# Side-chain changes in a nanobody against the NADH dehydrogenase delta subunit

The starting design is a 114-residue nanobody modelled against a mostly helical face of the NADH dehydrogenase delta subunit from Pseudomonadota. All structures and binding effects here come from computation, not experiment.

Target sequence: MMHARVAALAALALVAGCGLPPQGVTQQDIALYDAAAASLGCSMVTEPDYLAAEIQTGLERQQLLDITAYKLSSGGAVRLPDGGVKLTTGACA

Starting design: QVQLVESGGGLVQVGGSLRLSCVVSGSVSSKSWIGWYRQAPGKRREMVADIFSGSIIDYAGSVKGRFTISRDNAKKTSYLQMNNVKPEDTGVYYCRLLGYGDYWGQGTQVTVSS

Co-folded model of the target and the binder:
Amino acid sequence: MMHARVAALAALALVAGCGLPPQGVTQQDIALYDAAAASLGCSMVTEPDYLAAEIQTGLERQQLLDITAYKLSSGGAVRLPDGGVKLTTGACA
Amino acid sequence: QVQLVESGGGLVQVGGSLRLSCVVSGSVSSKSWIGWYRQAPGKRREMVADIFSGSIIDYAGSVKGRFTISRDNAKKTSYLQMNNVKPEDTGVYYCRLLGYGDYWGQGTQVTVSS
Repeated sequence: MMHARVAALAALALVAGCGLPPQGVTQQDIALYDAAAASLGCSMVTEPDYLAAEIQTGLERQQLLDITAYKLSSGGAVRLPDGGVKLTTGACA
Repeated sequence: QVQLVESGGGLVQVGGSLRLSCVVSGSVSSKSWIGWYRQAPGKRREMVADIFSGSIIDYAGSVKGRFTISRDNAKKTSYLQMNNVKPEDTGVYYCRLLGYGDYWGQGTQVTVSS
């Protein structure tokens, strides 16, 4: 029992260290991004995808680009052959 | 207006090296994606390498360890260093900028000869 609790605490610490959002981006902003991407089929590839996401989320283009980069670096998205990303978190998991 | 101009394409021997350049003219944010894509005859255009802000870099599995993307924001230029080239690297190479818009260059031909 004691070893399992220690392992869980260690895992939580690692997850917390990896889960920090980009500067100027809140967790709510990331949730809005996730919902927009889900409505687009879980992929962010082309200019129309980003235009639709801007309209749906109210976020600036720079914030959306920062979140895409964050998703790739944190393992919340994978690269597609056409150069876009496919989300693996939220409704897209 | 944003324009992208690729250069450095040409004929290269199998196992050789080639360096591509992409110069971006116009206003561009440092927080943008600059990517290299390629299209072989009869194939879909595919991502080769991508760089965000100069620090987040991704490669297609087929080029990882052989190609290196870099970016000089002061010169508004991206480079693709292609080492140990293979016949399957033959194609038209395009530069892409995704920022306050999604822009493509006209492409530069790379041909790998045996």

Numbering runs sequentially along each chain, not by an antibody scheme. CDR1 and CDR2 lie over the target's helical Q62–L72 stretch, while CDR3 reaches target V45, E47, Y50 and R61. Binder D50 and D58 form salt bridges with target R79, and framework residues Y37 and M47 lie against target G83. Each round changes the baseline, meaning the best binder so far.

## 1. Position 102

The change is D to R at position 102, in CDR3. D102 hydrogen-bonds to the backbone of target E47, close to that residue's like charge. The binder is predicted to end up binding worse. No reliable pose emerges. The aspartate's backbone bond may matter more than the apparent charge mismatch.

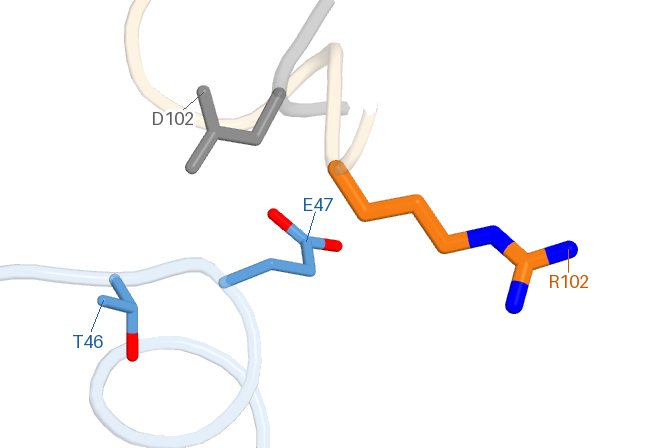
D to R at position 102, overlaid on the earlier pose near target T46 and E47, with the old side chain gray, the new one orange and target residues blue. The close-ups each come from a single predicted structure, whose polar contacts are dashed; only those that persist from model to model count as bonds in the text.

## 2. Position 101

G to N at position 101 replaces a CDR3 glycine that only grazes target E47 and R61. In models of the complex, this variant binds less favorably than the baseline. Its placement is uncertain, perhaps because the loop needs glycine's backbone freedom.

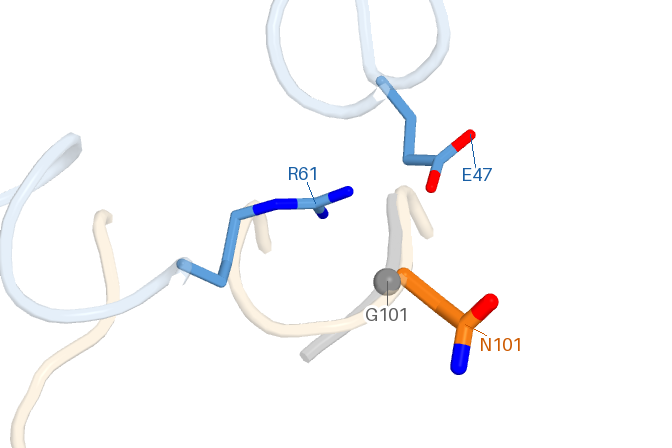
G to N at position 101, near target E47 and R61.

## 3. Positions 31 and 56

The changes are K to R at position 31 and I to V at position 56. K31 forms a salt bridge with target D66 and a backbone hydrogen bond to Q62, while I56 touches target A69. Together they seem to favor complex formation in the model, and both enter the baseline. R31 keeps both polar links, and V56 makes no lasting contact. Arginine's broad charged group may suit D66, but neither change is tested alone.

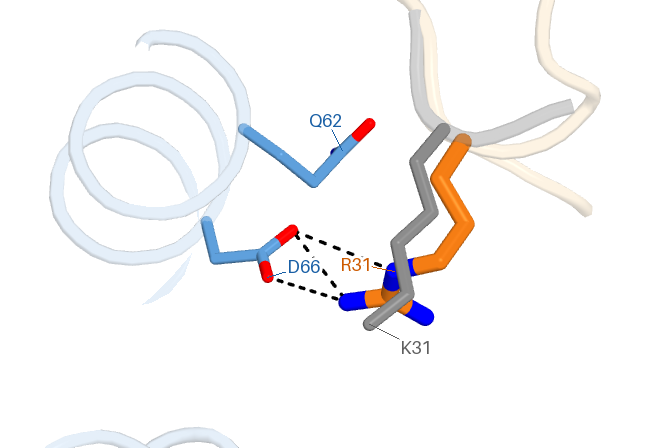
K to R at position 31, near target Q62 and D66.

## 4. Positions 50 and 99

D to N at position 50 accompanies G to Y at position 99. D50 pairs with target R79, and the G99 backbone bonds to target R61. The pair is predicted to make a far poorer binder. No dependable pose is found, and either the lost charge or the bulky ring could be responsible.

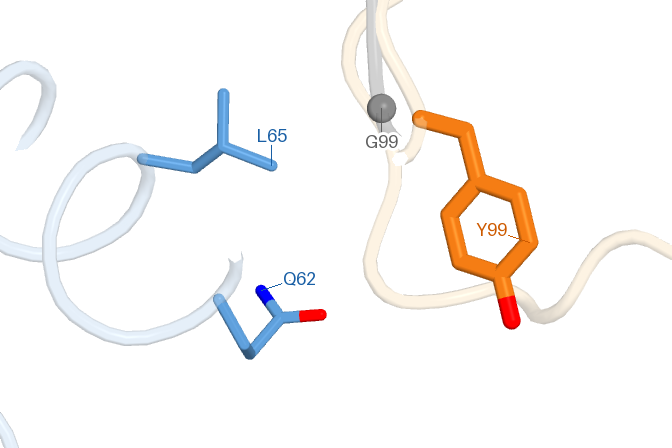
G to Y at position 99, overlaid on the earlier pose near target Q62 and L65.

## 5. Positions 98 and 102

L to I at position 98 comes with D to S at position 102. L98 rests against target Y50 and L65, and D102 bonds to the target's E47 backbone. Introducing both decreases the predicted affinity. I98 only brushes L65, and S102 hardly reaches E47. Binder G101 gains a backbone bond to E47, but S29, Y37 and F52 lose contacts, suggesting a looser fit overall.

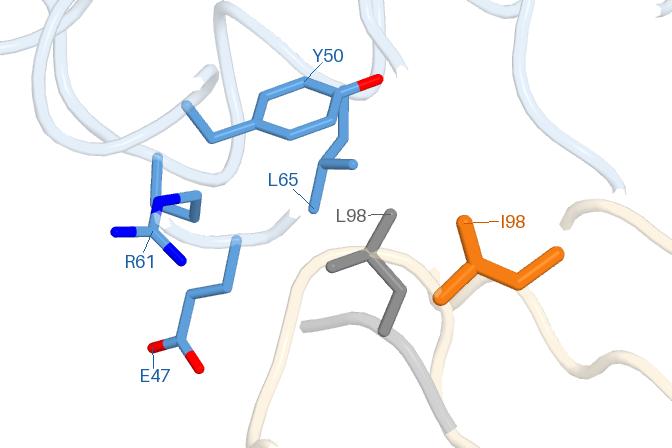
L to I at position 98, near target E47, Y50, R61 and L65.

## 6. Positions 31, 98 and 99

This round combines R to H at position 31, L to F at position 98 and G to N at position 99. The old residues engage target Q62 and D66, Y50 and L65, and R61, respectively. The binder is expected to bind worse. H31 trades the salt bridge for hydrogen bonds, F98 additionally touches E47, and N99 keeps the R61 bond. Binder S29, R96 and D102 lose their hydrogen bonds, which may outweigh the added packing.

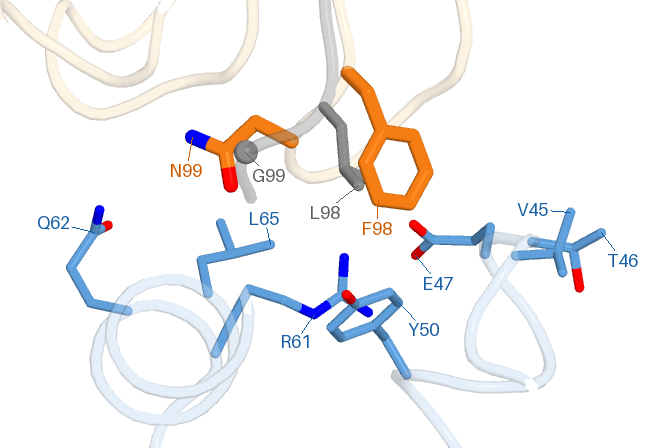
L to F at position 98 and G to N at position 99, near target E47, Y50, R61 and L65.

## 7. Positions 31 and 57

R to Y at position 31 joins I to W at position 57. R31 pairs with target D66, and I57 leans on target L72. The modelled variant binds far less favorably than the baseline. It has no trustworthy pose. Tyrosine cannot form the salt bridge, and tryptophan may crowd L72.

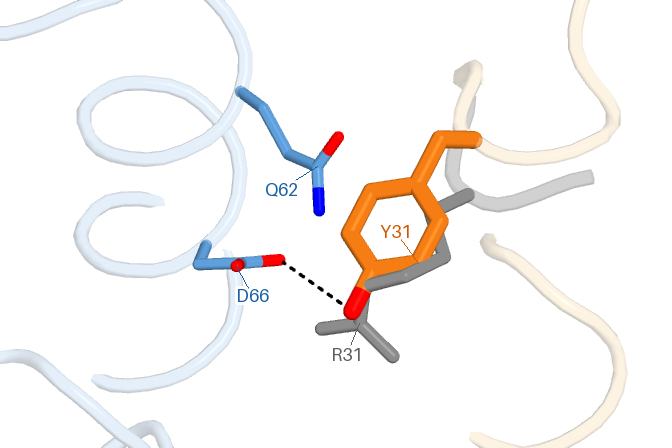
R to Y at position 31, near target Q62 and D66.

## 8. Position 101

G to T at position 101 again replaces the glycine skimming target E47 and R61. In the model, this seems to strongly disfavor complex formation. The binder cannot be placed reliably. As with asparagine, a side chain may strain the loop, and threonine's branching could aggravate this.

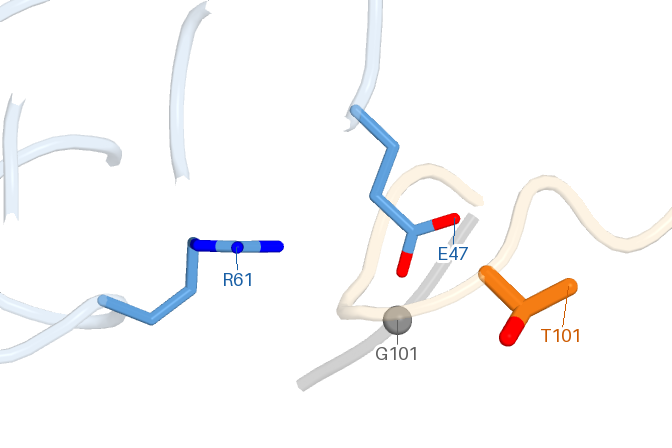
G to T at position 101, near target E47 and R61.

## 9. Positions 99, 101 and 102

The changes are G to R at position 99, G to P at position 101 and D to N at position 102. G99 bonds to target R61, D102 bonds to target E47, and G101 grazes both. The result is predicted to be a much poorer binder. Its pose is unresolved. Proline may distort the loop, and R99 brings positive charge near R61.

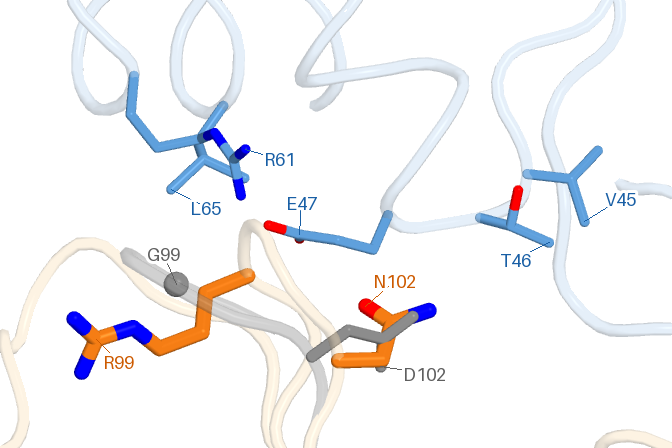
D to N at position 102 and G to R at position 99, overlaid on the earlier pose near target E47 and R61.

## 10. Positions 98 and 99

L to I at position 98 is paired with G to V at position 99, where the old residues meet target Y50, L65 and R61. These changes sharply decrease the computed affinity. No convincing pose remains, possibly because adjacent β-branched residues restrict the CDR3 backbone.

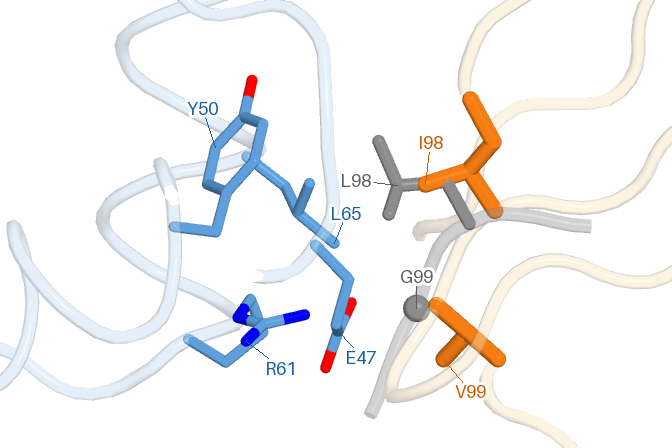
L to I at position 98 and G to V at position 99, near target Y50, R61 and L65.

## 11. Positions 50 and 52

D to T at position 50 accompanies F to L at position 52. D50 pairs with target R79, and F52 covers target L65 and A69. The binder is predicted to end up binding far worse. Its position is uncertain. Losing the charge, the aromatic surface or both could explain this.

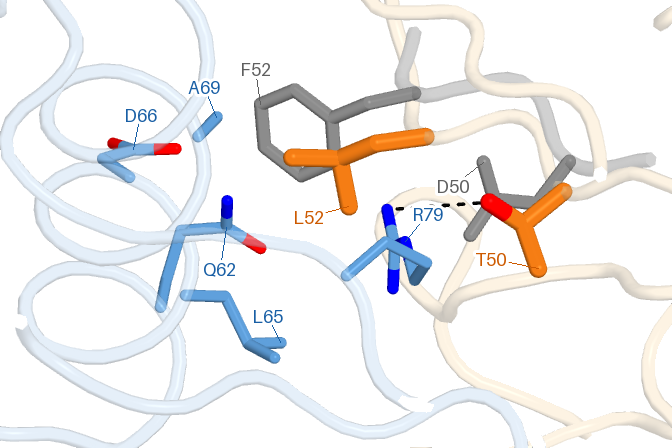
F to L at position 52 and D to T at position 50, near target L65, A69 and R79.

## 12. Position 57

I to V at position 57 shortens a CDR2 side chain resting on target L72. In the modelled complex, the variant binds more favorably and becomes the baseline. V57 has no persistent target contact, so the contacts do not explain the gain.

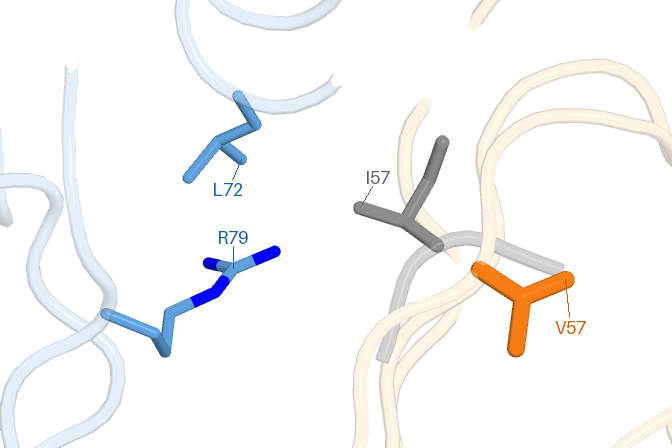
I to V at position 57, near target L72 and R79.

## 13. Positions 33 and 99

W to F at position 33 comes with G to D at position 99. W33 touches target A69 and L72, and the G99 backbone bonds to target R61. The pair seems to favor complex formation in the model and is carried forward.

F33 now also reaches target L65 and T68, suggesting that the smaller ring fits the helix better. D99 keeps the R61 bond and adds one to target Q62. Binder Y100 gains a backbone bond to R61 and V57 meets L72, while D58 loses its R79 salt bridge. The two changes' contributions cannot be separated.

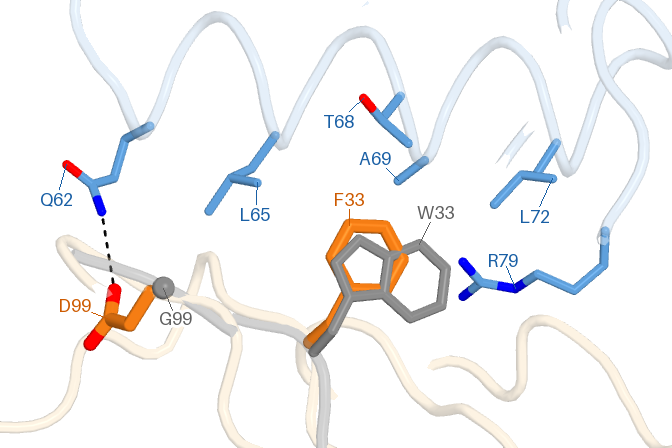
W to F at position 33 and G to D at position 99, near target Q62, L65, T68, A69 and L72.

## 14. Positions 54, 57 and 58

The changes are G to A at position 54, V to I at position 57 and D to E at position 58. G54 has no lasting contact, V57 touches target L72, and D58 scarcely reaches target R79. The set is predicted to give a better binder and enters the baseline. E58 lies against R79, plausibly through its extra length, and binder V56 meets target A69. Neither A54 nor I57 holds a steady contact, and no single change can be credited.

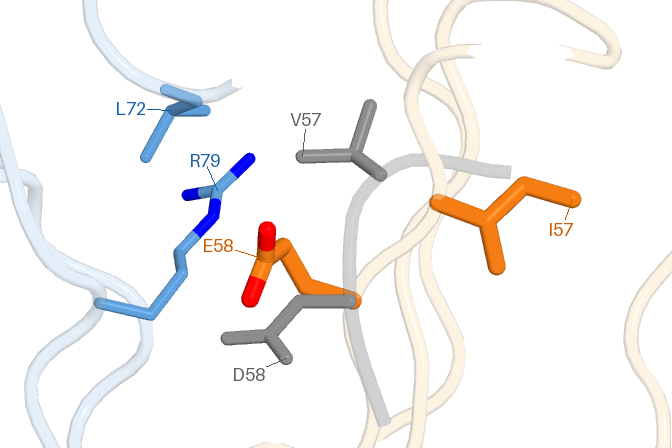
D to E at position 58 and V to I at position 57, near target L72 and R79.

## 15. Positions 100 and 102

Y to L at position 100 joins D to N at position 102. Y100 hydrogen-bonds to target R61 and Q62, and D102 to the target's E47 backbone. Introducing them lowers the expected affinity. L100 still touches R61 and N102 touches E47, but those bonds vanish, as does binder R96's bond to target V45. This thinner polar network probably explains the loss.

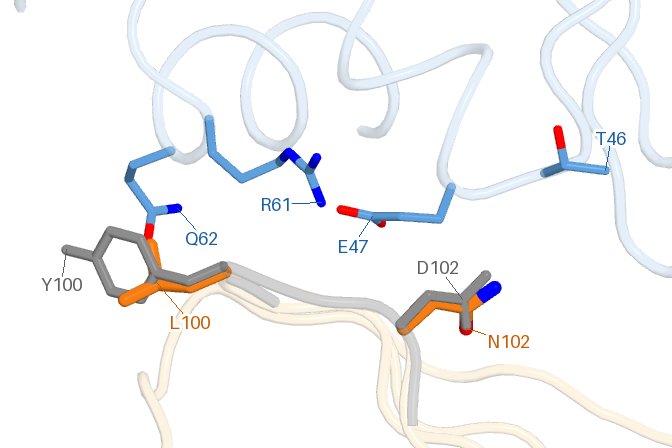
Y to L at position 100 and D to N at position 102, near target E47, R61 and Q62.

## 16. Positions 31 and 98

R to D at position 31 accompanies L to I at position 98. R31 pairs with target D66, and L98 contacts target Y50 and L65. The binder is computed to bind far worse. No reliable pose is obtained. D31 may repel D66, although isoleucine at 98 also appears in earlier losing variants.

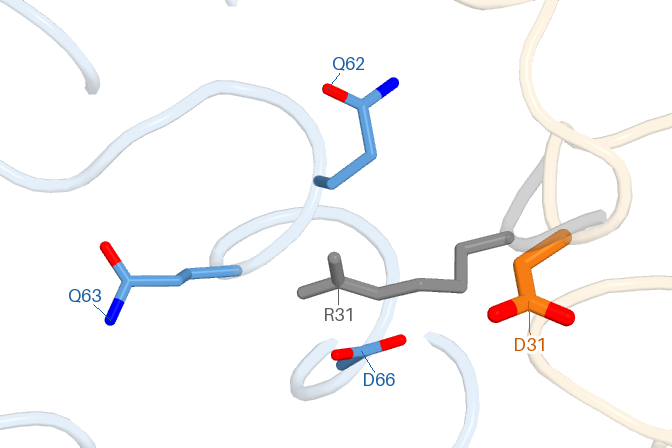
R to D at position 31, overlaid on the earlier pose near target Q62, Q63 and D66.

## 17. Positions 32 and 33

S to T at position 32 comes with F to P at position 33. S32 brushes target L65, while F33 spans L65, T68, A69 and L72. The modelled variant binds far less favorably than the baseline. T32 makes no steady contact, P33 retains only L65, and the pose shifts. Binder F52 and V56 gain helix contacts, but M47 loses target R79, P81 and G83. The binder may be moving to fill the space the ring leaves.

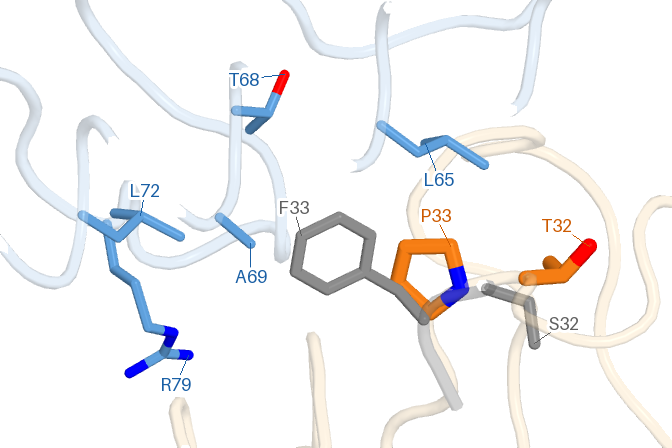
F to P at position 33 and S to T at position 32, near target L65, T68, A69 and L72.

## What the target favors

The best design comes from round 14. It has a confidently modelled interface and is predicted to bind far better than the start. It carries R31, F33, A54, V56, E58 and D99, with position 57 back to isoleucine.

Final design: QVQLVESGGGLVQVGGSLRLSCVVSGSVSSRSFIGWYRQAPGKRREMVADIFSASVIEYAGSVKGRFTISRDNAKKTSYLQMNNVKPEDTGVYYCRLLDYGDYWGQGTQVTVSS

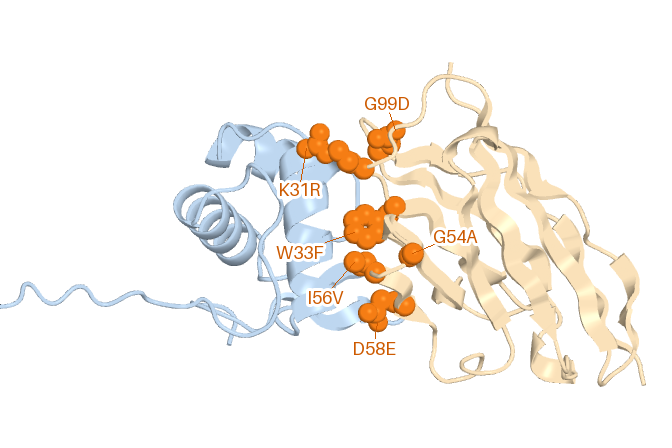
The final complex, with the target pale blue, the binder pale orange and side chains that differ from the start as orange spheres.

The predictions favor hydrophobic binder residues F33, F52 and L98 over the target patch formed by Y50, L65, T68, A69 and L72. Around it, they favor a positive residue at 31 facing target D66 and acidic residues at 50 and 58 facing target R79. In CDR3, R96, D99, Y100 and D102 supply hydrogen bonds to target V45, E47, R61 and Q62. Framework M47 adds a backbone bond to target P81.

The clearest changes to avoid, because they are tested alone, are asparagine or threonine at 101 and arginine at 102. Evidence from combined changes also argues against removing the charges at 31, 50 or 102, isoleucine at 98, bulky or β-branched residues at 99, and proline at 33.